# A nanobody on the strands of an HSP20 protein

The nanobody covers a patch of β-strands, with an adjoining short helix and loop, on an HSP20 family protein from Deinococcaceae. The surface mixes hydrophobic side chains with glutamates and an arginine. All structures and binding effects here come from evaluating computer models, not from measurement.

Target: MEMNELAHSRINSLMQLRQEVETLSSGTTWMPAADWIETNTELVLVMDVPGVTAEAIELVQEDGHVTIRGSRPDPEEEGIALQTERPRGGFSRTLTLPVEITPGSGQAKIQAGVLVVRFEKRHKIIDQG

Starting nanobody: QVQLQESGGGLVQPGGSLRLSCIASGRTSRIFLVGWFRQVPGKERTFVSGIKLMLGATYYVNSVKGRFTISRDRAKNTVYLQMNSLKPEDTAVYYCAAKDFRTRRIYWGQGTQVTVSS

A model of the two together, with the target as the first chain:
Amino acid sequence: MEMNELAHSRINSLMQLRQEVETLSSGTTWMPAADWIETNTELVLVMDVPGVTAEAIELVQEDGHVTIRGSRPDPEEEGIALQTERPRGGFSRTLTLPVEITPGSGQAKIQAGVLVVRFEKRHKIIDQG
Amino acid sequence: QVQLQESGGGLVQPGGSLRLSCIASGRTSRIFLVGWFRQVPGKERTFVSGIKLMLGATYYVNSVKGRFTISRDRAKNTVYLQMNSLKPEDTAVYYCAAKDFRTRRIYWGQGTQVTVSS
């Protein structure tokens, strides 16, 4: 590859990566509020997602983080909006787990516009050789 | 990479039951959705059932509601499809599919044959 073609290829690759990051950020118009709660046995995430259904939520736990993505549909009401304050559209939050958990233990439930994600807390694995 | 291995297919009489298993291996931590699809020769794959792993929400095509149940065993990293009251029209190759949260890529198993015949 000639020098000019190599430089062009690297610039295109960097622009593609930057565009993917910006798309992920710009694809979210809303940031649902969330709390972490620790019990004796569990780590619990509580997130306000009014108007969001289970069909519209995706979540995954990976590498010490949990990511929740979703969207809220537009109102079904016909007419002209005279004032708009409600957050609309997509959201994505990636949260760092504040406590060690058992990998793969996450379970979630959504009820009355509140998403609750529960993880089992990890007992430290004692390295006995 | 994620590898999926189906098992549990076979020949069964109408009204019988089978349980399909899909065992996932590899980089499975990014998988959030697992589903079963089926394919009859000469036709496209069609959705049968799915489960969101952390949320536990399950989905079924109307033709199998009440007869099929999708479930998972987290300890075994396995998704099951319990198929009851089987009919000849359920005859197909059944494929397990898993969807990557970040890349949106879908991984497919090799398929397992289910034949419902007298």

Numbering is sequential along each chain, not by an antibody scheme. All mutations are in the binder. Each mutant is made from and compared with the incumbent, the best design so far.

## CDR1 and CDR2 along the strands

Is predicted binding impaired by S29A/L55S? Yes, severely. Binder S29 only grazes target V60, Q61 and E62, whereas L55 rests against target L59 and A108. The mutant has no reliable pose. Losing leucine's hydrophobic bulk is the likelier cause, though the mutations are not tested separately.

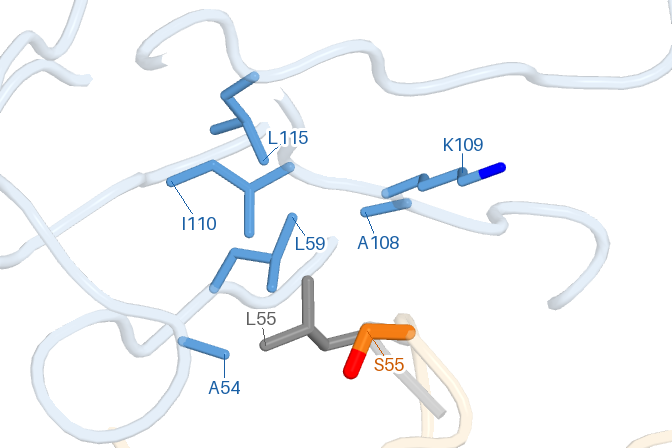
L55S laid onto the earlier pose near target L59 and A108, with the old side chain gray, the new one orange and target residues blue. In every panel, a dashed line is a polar contact in that particular model; the description keeps to bonds found in a majority of the models.

How would you characterise the effect of R30K/Y59K? Neutral: predicted binding is about the same. Binder R30 forms a salt bridge with target E62, and Y59 lies against target E55. In a shifted pose, K30 brushes target V60 and E62, and K59 brushes target Q16. Neither original contact seems indispensable, and the incumbent stays.

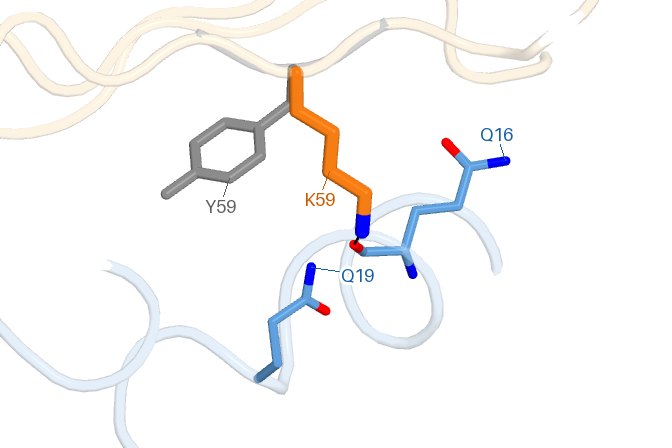
Y59K near target Q16 and Q19, with the old binder laid onto the new pose.

## The central strand and its flanks

Can F101L/R102Q be regarded as beneficial? No, it is predicted to be highly detrimental. In CDR3, F101 spreads across target E58, L59, V60, T67 and R69 and makes a backbone hydrogen bond to R69, while R102 pairs with target E62. The mutant cannot be placed with confidence. Leucine probably covers less than the broad ring, and glutamine lacks the charge.

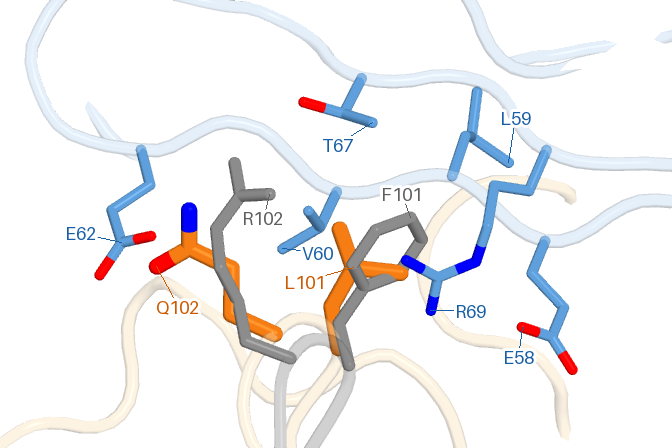
F101L/R102Q laid onto the earlier pose near target E58, V60, E62 and R69.

Can I order M54I/R102P without worrying about losing binding? No, predicted binding drops sharply. Binder M54 nestles among target L59, V60, Q61, G106 and F119, its backbone hydrogen-bonded to that of A108. No dependable pose emerges. Branched isoleucine may fit poorly where flexible methionine fits well, while proline removes R102's salt bridge and may distort CDR3.

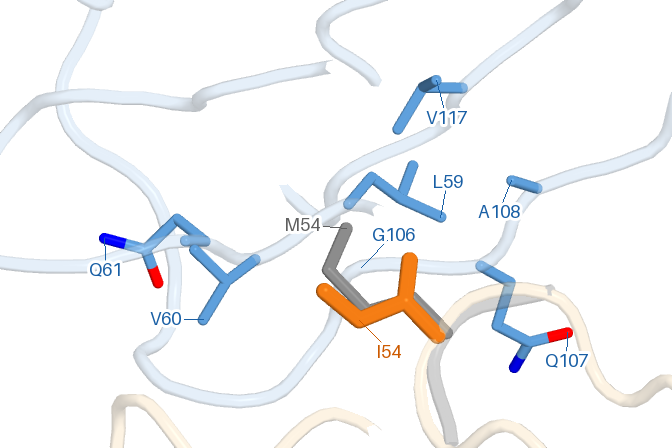
M54I laid onto the earlier pose among target L59, V60, Q61 and A108.

Where does R30M/I31V stand relative to the incumbent? Behind it, in the prediction. Binder M30 lies against target V60 and E62 but cannot make arginine's salt bridge. Position 31 skims target V60 either way. Since the mutant with K30 holds level, losing the positive charge may be what matters.

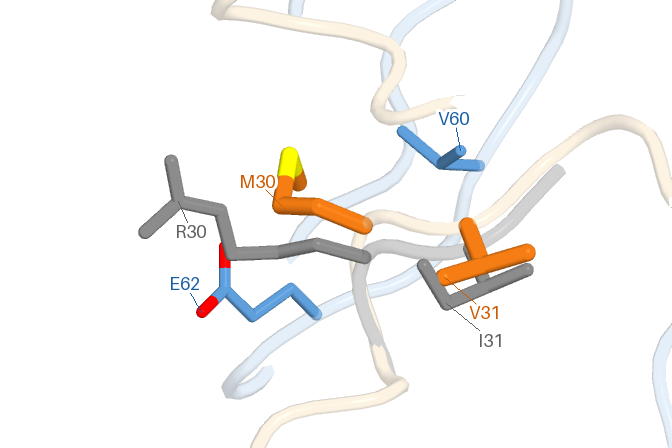
R30M/I31V beside target V60 and E62.

What verdict would you give Y59L/R102L? Strongly unfavourable; computed binding goes far down. The binder gives up Y59's contact with target E55 and R102's salt bridge with target E62, and neither leucine finds a lasting partner. Y59 can be replaced in another mutant without penalty, which casts more suspicion on R102L.

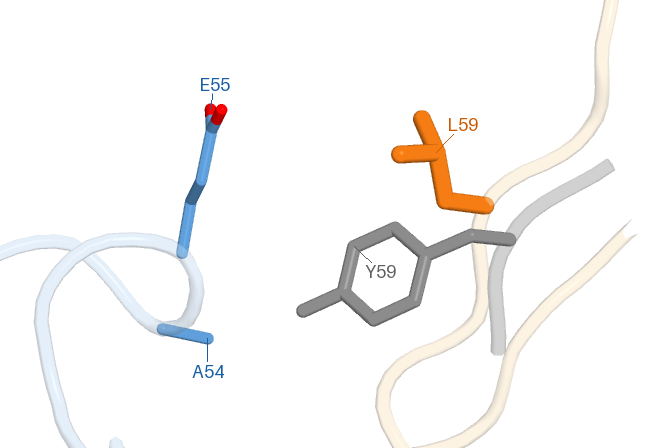
Y59L near target A54 and E55.

Is modelled binding impaired by S29V/L55E? Yes, greatly. Valine replaces the lightly engaged binder S29, and glutamate replaces the leucine against target L59 and A108. The pose becomes uncertain. A charge would be costly to bury on that hydrophobic patch, a plausible explanation for the loss.

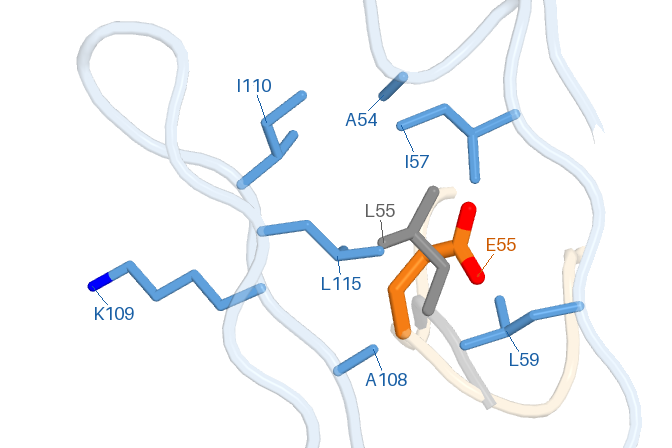
L55E laid onto the earlier pose near target I57, L59 and A108.

## CDR3 between target E62 and R69, and nearby loops

How would you describe the effect of A57V/R102E? Favourable: predicted binding improves. The pose shifts, and binder position 102 trades a salt bridge with target E62 for one with target R69. Position 57 still only grazes target A54, and binder M54 loses contact with target Q61. The new charge pair may help, particularly as binder R104 also sits near R69, but its share is not isolated. This mutant becomes the incumbent.

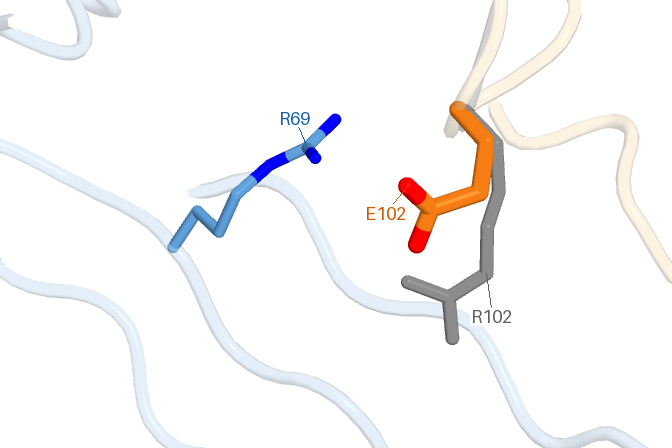
R102E beside target R69, with the old binder laid onto the new pose.

Can R30S/Y59D be considered beneficial? No, the model finds it detrimental. In the incumbent, R30 rests on target E62 and Y59 just reaches target A54 and E55. After another pose shift, S30 only brushes target V60 and E62, and D59 has no stable contact. Serine may be too short, and aspartate may be unwelcome near the target's acidic E55.

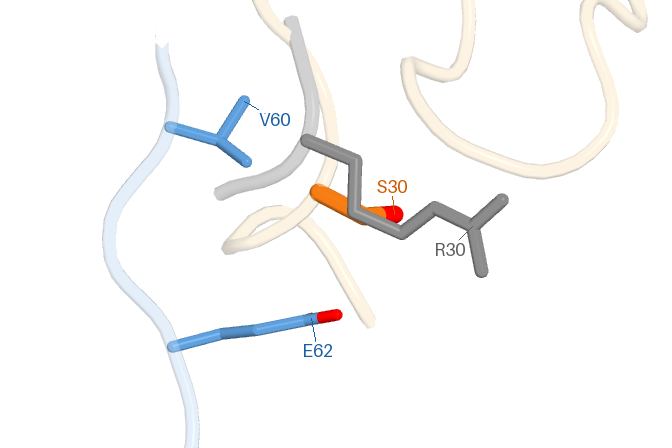
R30S near target V60 and E62.

Can I order L33V/E102K without risking binding? No, binding is expected to drop. Binder K102 loses the salt bridge to target R69 and gains no steady partner, perhaps because the two positive charges repel. Position 33 stays off the target, and framework R74 loses a hydrogen bond to target Q107.

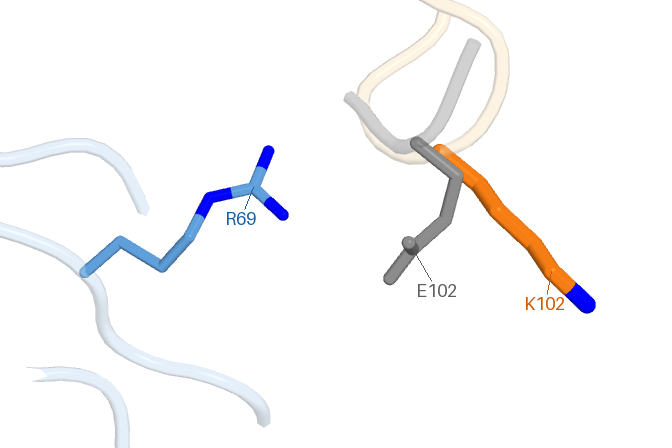
E102K near target R69.

Where does L33M/E102Y stand against the incumbent? Ahead of it, as modelled. Binder Y102 gives up the salt bridge with target R69, but lies against target V60 and hydrogen-bonds to T67. A ring tipped with a hydroxyl seems suited to this partly hydrophobic, partly polar spot. M33, like L33, makes no steady target contact, though it could act indirectly. This is the new incumbent, retaining V57.

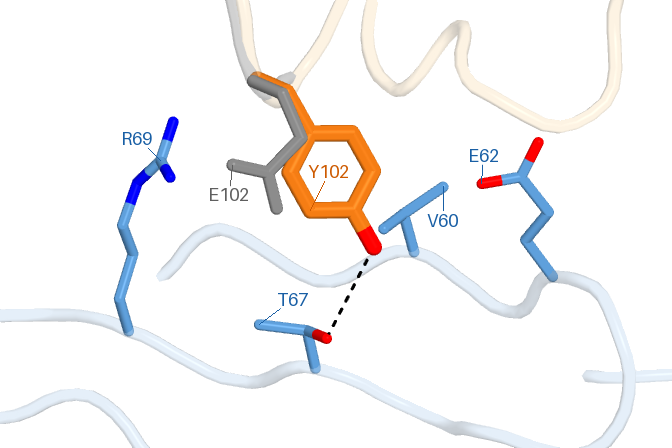
E102Y among target V60, E62, T67 and R69.

## The rim and the hydrophobic patch

What is your verdict on I31A/V57I? Unfavourable; predicted binding goes down. Binder I57 makes fuller contact with target A54, and A31 skims target V60 much as isoleucine does. Elsewhere, hydrogen bonds vanish between binder S29 and target E62, and between binder Y102 and target T67. Those losses may outweigh the added packing.

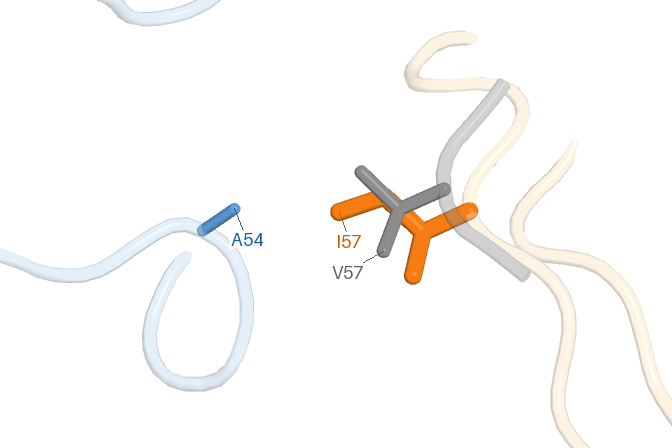
V57I beside target A54.

Does L55S/Y102R impair predicted binding? Yes, heavily. It removes the leucine now resting on target I57, L59 and A108, along with Y102's contacts to target V60 and T67. No trustworthy pose results. The starting design has a defined pose with R102, so suspicion again falls on L55S.

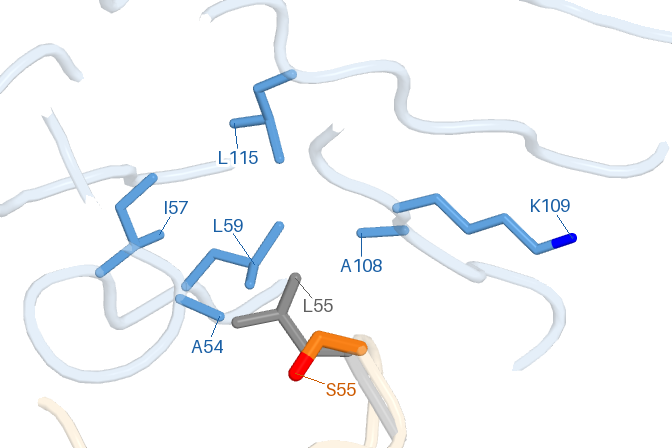
L55S laid onto the earlier pose near target I57, L59 and A108.

How would you characterise M54E/R104Y? Very unfavourable: computed binding suffers badly, with no settled pose. Glutamate brings a charge to binder M54's largely hydrophobic site by target L59, V60 and F119. Tyrosine removes R104's salt bridge with target E58, although it also removes a like charge near target R69. Either mutation could be responsible.

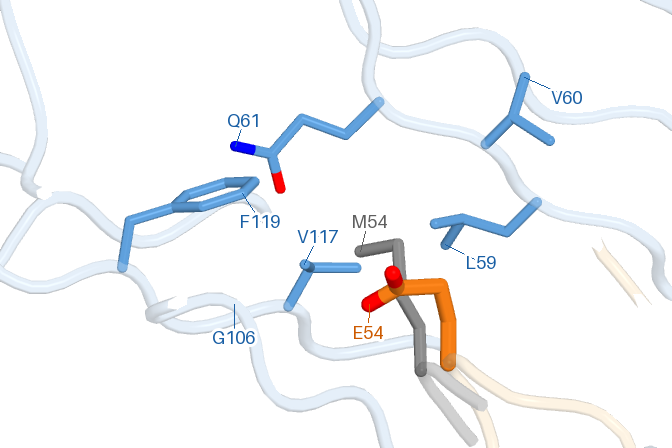
M54E among target L59, V60, Q61 and F119.

Can S29P/R30Y be regarded as beneficial? No, it is predicted to be detrimental. Binder S29 hydrogen-bonds to target E62 in the incumbent, whereas proline has no donor and only grazes target V60, Q61 and E62. Y30 keeps contact with E62, but binder Y102 comes off target V60. Both lost contacts may contribute.

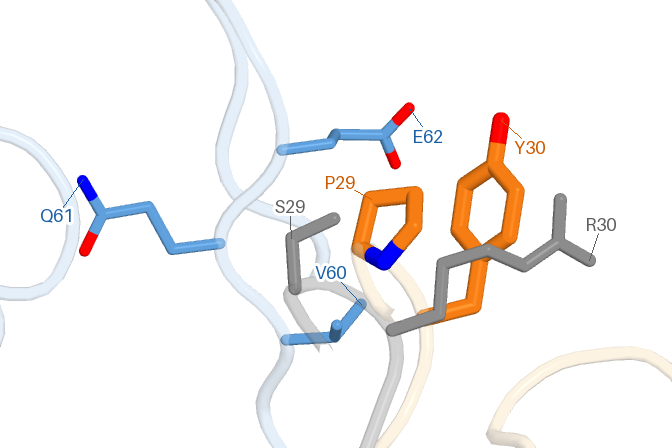
S29P/R30Y beside target V60, Q61 and E62.

Can I order L55R/Y102V without fear of losing binding? No, predicted binding falls steeply, and the model gives no reliable pose. Arginine puts a charge where binder L55 meets target I57, L59 and A108. Valine lacks the reach and hydroxyl that Y102 offers target V60 and T67. Both mutations plausibly hurt.

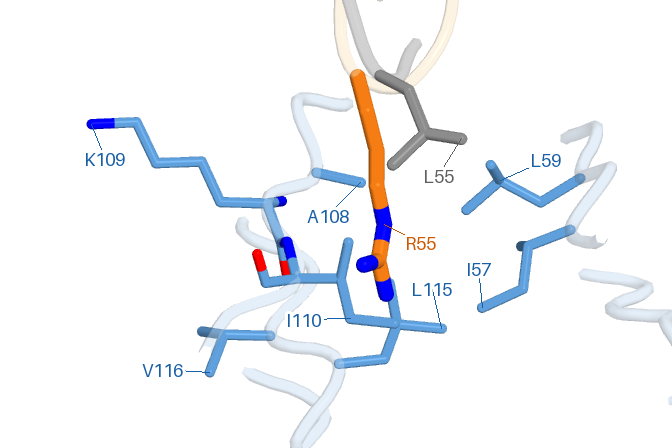
L55R laid onto the earlier pose near target I57, L59, A108 and K109.

## The whole interface

The best design carries L33M/A57V/R102Y. It is predicted to bind far better than the start, with moderate confidence in the modelled interface.

Final nanobody: QVQLQESGGGLVQPGGSLRLSCIASGRTSRIFMVGWFRQVPGKERTFVSGIKLMLGVTYYVNSVKGRFTISRDRAKNTVYLQMNSLKPEDTAVYYCAAKDFYTRRIYWGQGTQVTVSS

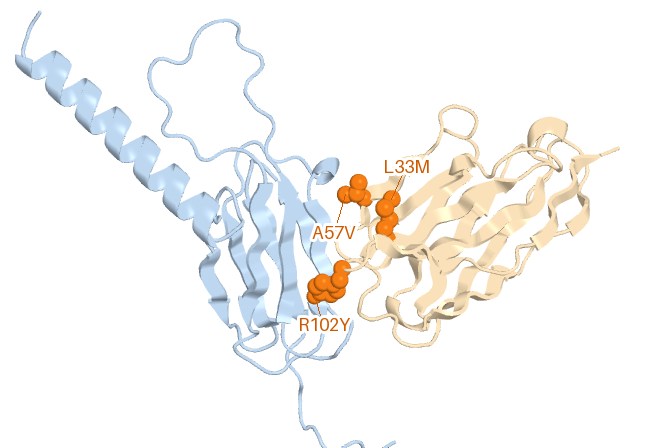
The final complex, with the target pale blue, the binder pale orange and side chains that differ from the start as orange spheres.

The predictions favor a hydrophobic core over target I57, L59, V60, A108 and F119, supplied by binder M54, L55 and F101: a flexible methionine, a leucine and a broad aromatic ring. At binder position 102 they favor tyrosine, reaching target V60 and T67, with glutamate paired to target R69 as the runner-up.

Around that core, the favored design keeps S29 and a long, positive residue 30 by target E62, R104 paired with target E58, and K52 hydrogen-bonded to the target backbone at A54, E55 and I57, although K52 is never varied. Because mutations come in pairs, individual contributions remain inferences. The predictions argue against small polar or charged residues at binder position 55, branching or charge at 54, a smaller residue at 101, and trading hydrogen bonds for extra packing at the rim.